The surface covered by this antibody is built from helices, a loop and a little of a strand. A proline and several leucines make a hydrophobic patch, with a tryptophan and histidines alongside and acidic side chains nearby. It belongs to a DUF1652 domain-containing protein from Pseudomonas. Every structure and outcome described here comes from computation, and no affinity has been measured.

Target sequence: MNKLTFPGACQMMRWHFHPLGFEASMDAPRSMVARLFDRATGETLLAIAGIPCSTVMAAHDVERIIEAVEDELEAFQPSCAIRRSA

Starting antibody Fv: VH: EVQLVQSGAEVKKPGASVKVSCKASGYNFTFSFIHWVRQAPGQGLEWIGYIFGYRGETTYARKFQGRVTMTADTSTSTVYMELSSLRSEDTAVYYCARQRGFRPPALHYWGQGTLVTVSS VL: DVQVTQSPSSLSASVGDRVTITCRSSQSLIHPDGKNALSWYLHKPGKAPQLLIYEASNRASGVPDRFSGSGSGTDFTLTISSLQPEDFATYYCQQSLDWTWTFGQGTKVEIK

Backbone model:
Amino acid sequence: MNKLTFPGACQMMRWHFHPLGFEASMDAPRSMVARLFDRATGETLLAIAGIPCSTVMAAHDVERIIEAVEDELEAFQPSCAIRRSA
Amino acid sequence: EVQLVQSGAEVKKPGASVKVSCKASGYNFTFSFIHWVRQAPGQGLEWIGYIFGYRGETTYARKFQGRVTMTADTSTSTVYMELSSLRSEDTAVYYCARQRGFRPPALHYWGQGTLVTVSS
Amino acid sequence: DVQVTQSPSSLSASVGDRVTITCRSSQSLIHPDGKNALSWYLHKPGKAPQLLIYEASNRASGVPDRFSGSGSGTDFTLTISSLQPEDFATYYCQQSLDWTWTFGQGTKVEIK
């Protein structure tokens, strides 16, 4: 399918971020909130508000949202990359 | 420059356990996966399982369920694979390999391998 | 568990030959994100395996363009367009559809 509904996009993202918990909701007509959480405890690891979206998205739109969430997740956790731009 | 450096060769008797280490350098593996794969002499590659760096969540191949335990020490970026109740058919080279992030689900970086020999 | 089976188990070829290896899965490898969860690896004795292709058709970094992957669902192909001396090795397909992975039995490519 070339287009995904918002629930379908959420399912894709939930699969992508396993084993972390993932949930998302639209908090405005073209905006969403995404939350990554520890599935064992329910504790929030990362929450991002104001993500541009629509009720129908192409696969590449979902991929861009995933990349944005991953970038934010990397920013909260140390990585080997912290030293390369000195 | 991601490196996975494994512990040295082991010789074990049947019935014993072996614990192989895999130290990741050049990055923190908290939100990444370390897999274990082995190759017995004359055999193909065999997937054993993985551990996710955050809280050490694991998944094991059915064949190894009950005999393998993987653990992680995030403070040293080291993963351990322990295989118990060893048999001669467990003689193999054991590799750790890193899955880069959540996608793609593929093994981009490999350790040098650890030979485990099980003989009486 | 999802099983993958390679064909042939071995083959003999000369430098410059076009080589084709197939991998068949017991069920579709199309992931919920629409991508095929199928990778190809090269393995030489005494060395760690090397990733060649991921998501059925994407070459890993540093892999020569003579290696290509194709297929979708249950049937996949690795093609080496012009075999080089360094390509004599054993090749494995590997499914990563769910959280339990499996390798094919391997295909040994030998010099004729």

Antibody residues are marked heavy or light and numbered sequentially along each chain; unmarked residues are the target's. At the start, heavy-chain aromatic rings gather around Pro19, Leu20 and Leu73, while the light chain covers Trp15. Each variant is made from the template, the best design so far.

The first variant changes heavy arginine 55 to asparagine in CDR-H2, where the arginine forms a salt bridge with Asp38. Predicted affinity is about the same. The shorter asparagine makes no lasting contact, while light Asp33 settles against Met12. The salt bridge appears dispensable, and the template stays as it is.

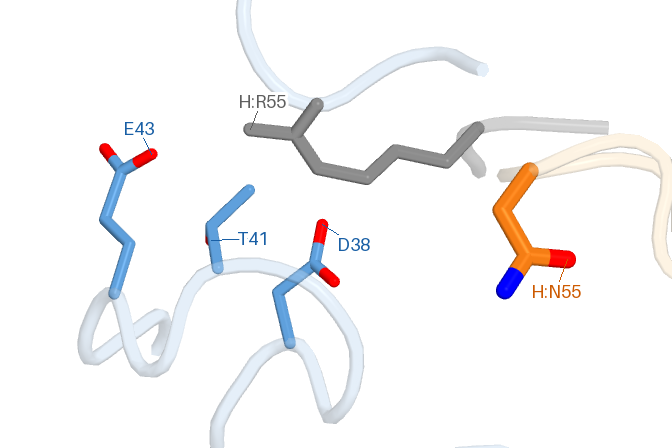
Heavy arginine 55 to asparagine near Asp38, Thr41 and Glu43, with the old side chain gray, the new one orange and target residues blue. Here and below, any dashes link polar atoms that lie close in one sampled model; the text counts only contacts that most of the models share.

Heavy phenylalanine 52 to leucine replaces a CDR-H2 ring lying against Pro19 and Leu20. Predicted affinity holds level, so the substitution is not kept. Leucine reaches only Pro19, and heavy Glu57 loses its salt bridge to Arg39. A smaller hydrophobic group seems sufficient here.

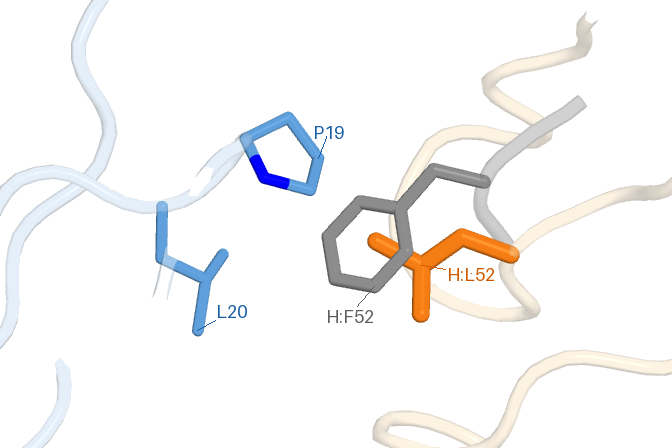
Heavy phenylalanine 52 to leucine, beside Pro19 and Leu20.

The next variant combines heavy phenylalanine 102 to isoleucine in CDR-H3 with light proline 32 to valine in CDR-L1. The phenylalanine sits among His16, Phe17, Leu20 and Leu73, and the proline rests on Trp15. Predicted affinity is far lower, and the pair is dropped. The antibody cannot be placed reliably on the target, and this variant alone cannot say which substitution is responsible.

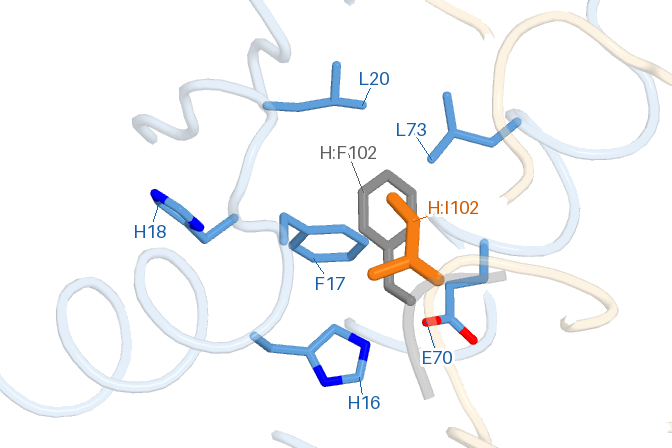
Heavy phenylalanine 102 to isoleucine, with His16, Phe17, Leu20 and Leu73.

In CDR-H1, heavy phenylalanine 33 to valine removes a ring that touches Pro19. The result is lower predicted affinity, so phenylalanine stays. No dependable binding arrangement emerges. Aromatic faces pair well with proline rings, and valine may be too short to stand in.

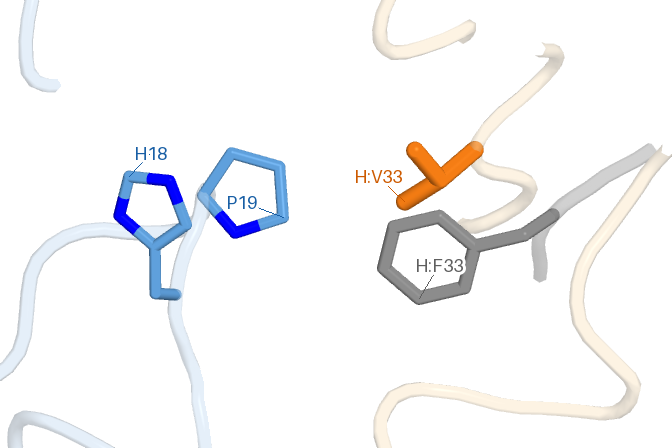
Heavy phenylalanine 33 to valine, near His18 and Pro19.

Heavy phenylalanine 102 to tryptophan enlarges the ring between His16, Phe17, Leu20 and Leu73. Predicted affinity hardly moves, and the template is unchanged. Tryptophan preserves those contacts, reaches Glu70 and hydrogen bonds to the backbone of His16 and His18; heavy Asn28 also bonds to the Phe76 backbone. The new bonds may only repay the cost of displacing water.

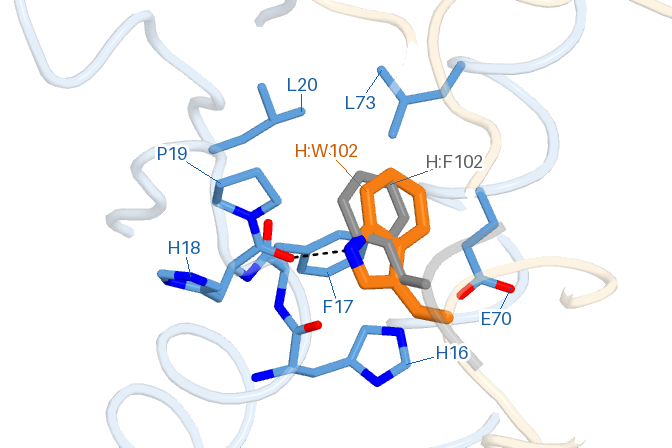
Heavy phenylalanine 102 to tryptophan, among His16, Phe17, His18, Leu20, Glu70 and Leu73.

Next door, heavy arginine 103 to threonine shortens a residue that touches and hydrogen bonds to His16. With predicted affinity similar, arginine is retained. Threonine makes both kinds of contact too, although the heavy Glu57 bridge to Arg39 disappears. Neither length nor positive charge seems essential here.

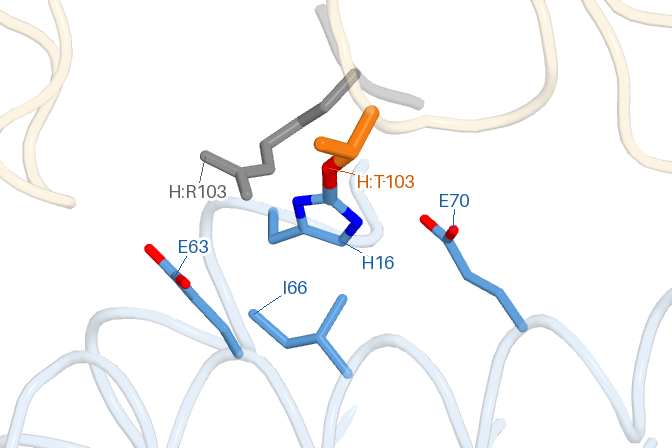
Heavy arginine 103 to threonine, with His16, Glu63, Ile66 and Glu70.

Light proline 32 to serine puts a small polar group where proline meets Trp15. Predicted affinity is essentially unchanged, and proline remains. The antibody shifts, leaving serine just grazing Met12 and Trp15, which suggests that this contact can loosen at little cost.

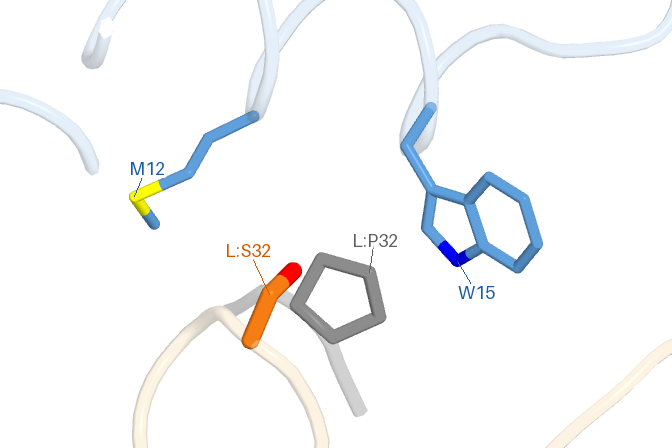
Light proline 32 to serine, near Met12 and Trp15.

Light aspartate 33 to asparagine neutralizes a CDR-L1 residue that only brushes Met12. Predicted affinity is higher, and this variant becomes the template. Asparagine lies against Trp15, heavy Asn28 bonds to the Phe76 backbone, and heavy Phe102 reaches His18, while heavy Glu57 loses its bridge to Arg39. A neutral amide is probably easier to bury beside methionine and tryptophan than a carboxylate.

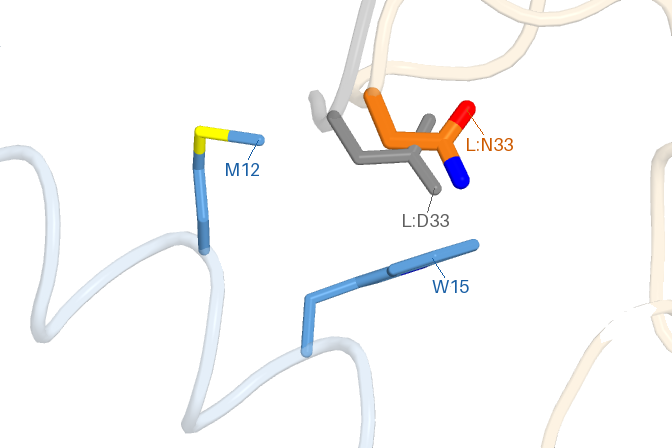
Light aspartate 33 to asparagine, beside Met12 and Trp15.

Heavy glutamate 57 to isoleucine alters a CDR-H2 residue that now rests on Pro19 without its salt bridge. Predicted affinity rises, and isoleucine is carried forward. It also touches Pro19, plausibly offering a better partner than an unpaired charge. Elsewhere, heavy Phe31 gains Phe76 and heavy Arg55 pairs with Glu43, while packing is lost between heavy Asn28 and Glu74, heavy Thr30 and Pro78, and heavy Phe102 and His18.

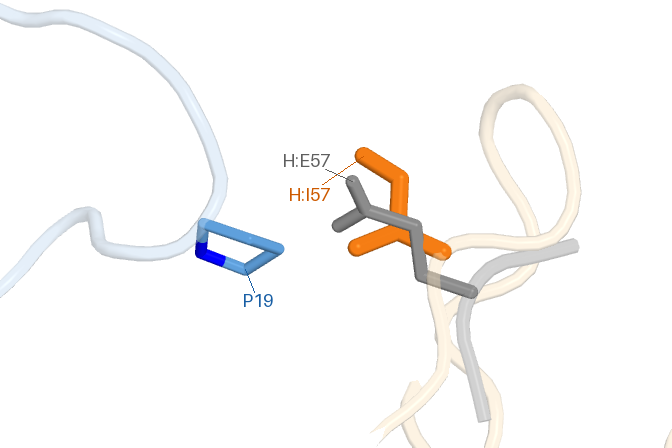
Heavy glutamate 57 to isoleucine, next to Pro19.

Light histidine 31 to glutamine in CDR-L1 comes together with light tryptophan 101 to leucine in CDR-L3. Neither old residue touches the target consistently in this template. The pair gives higher predicted affinity, and both are kept. Glutamine lies against Trp15, whereas leucine makes no sustained contact. The backbones of heavy Asn28 and heavy Phe102 gain hydrogen bonds to Glu74 and Glu70 respectively, and heavy Arg55 releases Glu43. The Trp15 contact is a tempting explanation, but either substitution could be responsible.

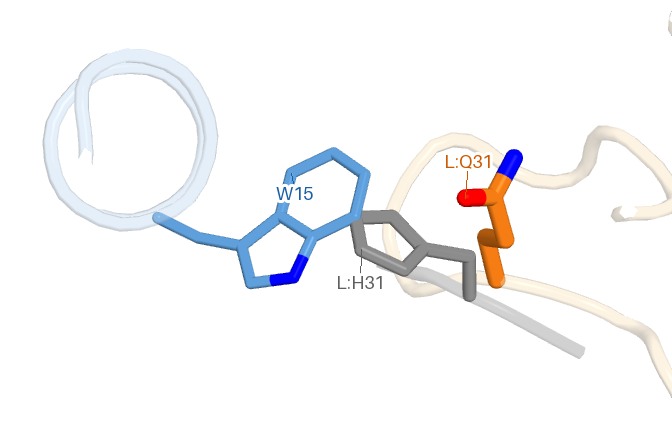
Light histidine 31 to glutamine, beside Trp15.

Heavy phenylalanine 31 to leucine shrinks a CDR-H1 side chain spanning Leu20, Leu45, Leu73 and Phe76. Predicted affinity falls, so the ring stays. Leucine holds only Leu73, the antibody shifts, and hydrogen bonds are lost from heavy Asn28 to Leu73 and Glu74 and from heavy Phe102 to Glu70. This broad patch apparently needs reach as well as hydrophobicity.

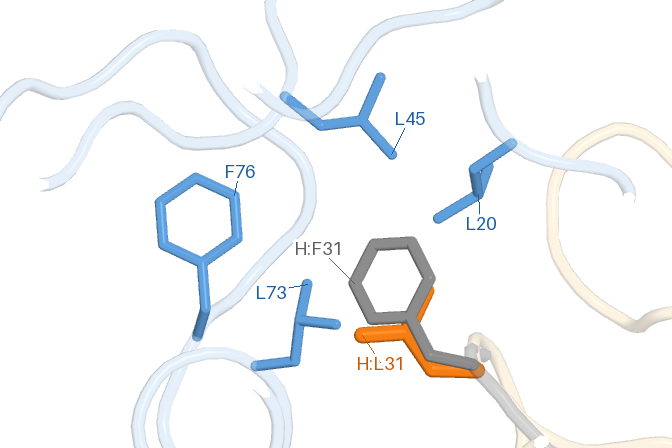
Heavy phenylalanine 31 to leucine, with Leu20, Leu45, Leu73 and Phe76.

Heavy glycine 53 to proline changes a CDR-H2 position with no persistent target contact. Predicted affinity comes out higher, and proline joins the template. It too stays clear of the target, though heavy Phe31 now reaches Pro78. Direct contacts do not explain the gain; proline may restrict the loop to a shape suited to binding.

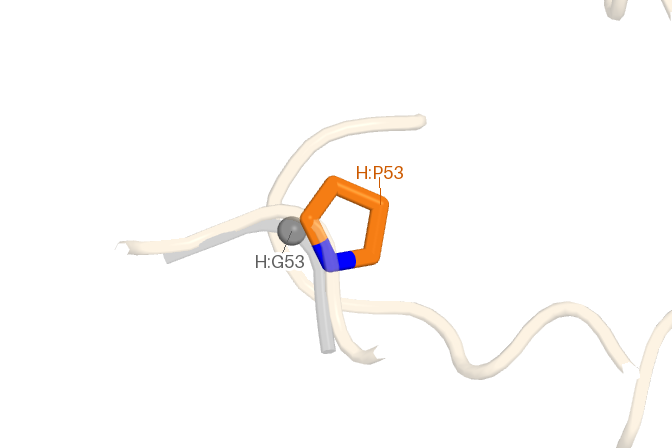
Heavy glycine 53 to proline, with no target residue near enough to draw.

Another variant pairs heavy threonine 30 to asparagine with heavy phenylalanine 31 to arginine. The threonine touches Pro78, and the ring covers Leu20, Leu73, Phe76 and Pro78. Predicted affinity is much lower, and neither is kept. Asparagine merely skims Gln77 and Pro78, and arginine scarcely reaches Glu74. Heavy Asn28 loses its bonds to the Leu73 and Phe76 backbone and heavy Phe52 leaves Pro19, although heavy Arg55 regains Glu43. Losing the ring probably matters, as the earlier leucine suggests, but the two effects are not separated.

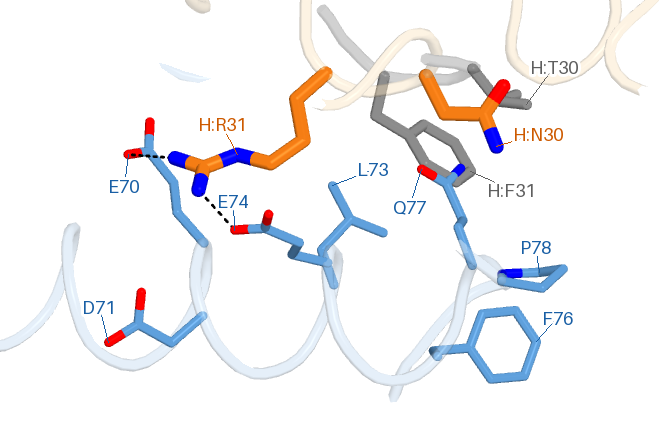
Heavy threonine 30 to asparagine and heavy phenylalanine 31 to arginine, near Leu73, Glu74, Phe76, Gln77 and Pro78.

In CDR-H2, heavy tyrosine 54 to phenylalanine removes the hydroxyl from a residue that contacts Leu20, Asp38 and Leu45 and hydrogen bonds to Asp38. Predicted affinity is comparable, and tyrosine remains. The bond goes but the packing survives, so the hydroxyl seems to add little.

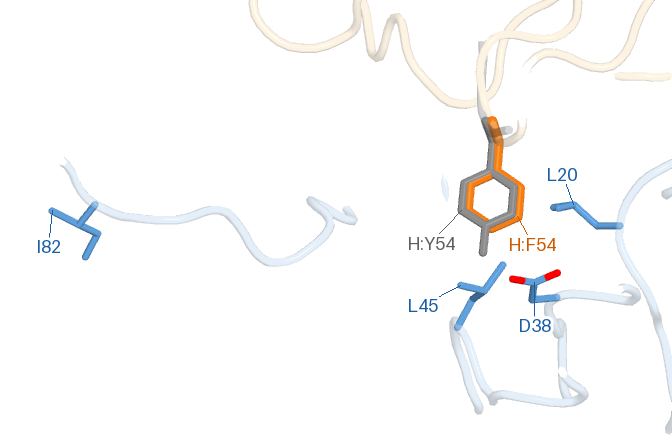
Heavy tyrosine 54 to phenylalanine, with Leu20, Asp38 and Leu45.

Light proline 32 to valine now appears alone, at its contact with Trp15. There is no appreciable change in predicted affinity, and the template keeps proline. Valine rests on Trp15 as well. Together with the serine variant, this suggests a tolerant position.

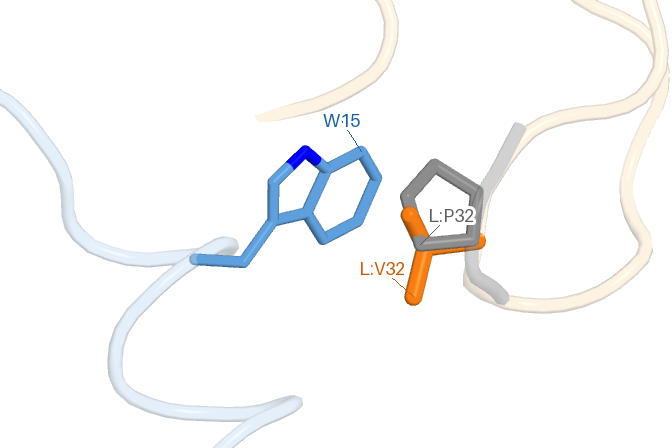
Light proline 32 to valine, beside Trp15.

Heavy phenylalanine 102 to isoleucine, also alone, replaces the ring touching His16, Phe17, Leu20, Glu70 and Leu73. Predicted affinity is lower, so phenylalanine is retained. Isoleucine keeps His16, Phe17 and the bond from its backbone to Glu70 but misses both leucines, and heavy Arg103 loses its bond to the Trp15 backbone. A large ring seems necessary to span this site. This substitution probably contributed to the earlier drop with light Val32, although that drop was larger and on a different template.

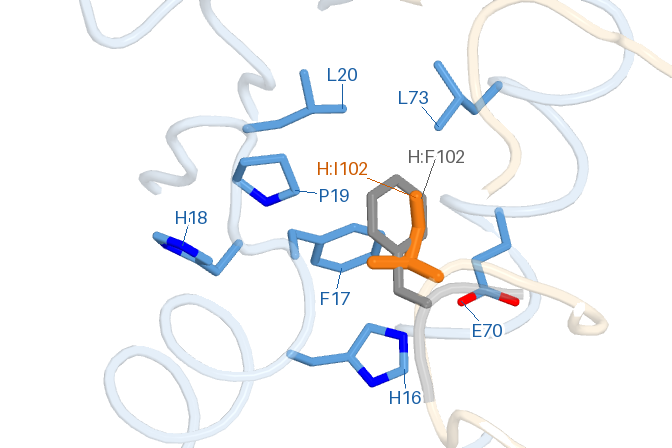
Heavy phenylalanine 102 to isoleucine, among His16, Phe17, Leu20, Glu70 and Leu73.

The best design carries heavy Pro53 and Ile57 with light Gln31, Asn33 and Leu101. Its predicted affinity is far higher than that of the starting antibody, and its interface is modelled with confidence.

Final design: VH: EVQLVQSGAEVKKPGASVKVSCKASGYNFTFSFIHWVRQAPGQGLEWIGYIFPYRGITTYARKFQGRVTMTADTSTSTVYMELSSLRSEDTAVYYCARQRGFRPPALHYWGQGTLVTVSS VL: DVQVTQSPSSLSASVGDRVTITCRSSQSLIQPNGKNALSWYLHKPGKAPQLLIYEASNRASGVPDRFSGSGSGTDFTLTISSLQPEDFATYYCQQSLDWTLTFGQGTKVEIK

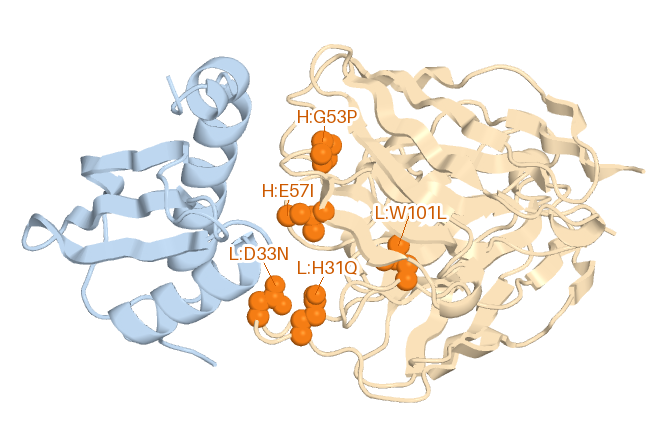
The whole final complex, with the target pale blue, the antibody pale orange and side chains that differ from the start as orange spheres.

For this target, the predictions favor aromatic rings over the hydrophobic patch: heavy Phe31 across Leu20, Leu73, Phe76 and Pro78, heavy Phe33 on Pro19, and phenylalanine or tryptophan at heavy 102, reaching from His16 to Leu73. Around that core they favor hydrophobic isoleucine at heavy 57 beside Pro19, neutral asparagine at light 33 beside Met12 and Trp15, and proline at heavy 53. Light Gln31 and light Leu101 are supported only as a pair. Heavy 52, 54, 55 and 103 and light 32 tolerate the replacements tried, and the salt bridge and hydrogen bond to Asp38 each appear expendable. The predictions argue against trading the core rings for smaller aliphatic side chains, and against placing unpaired charges on the target's nonpolar surfaces.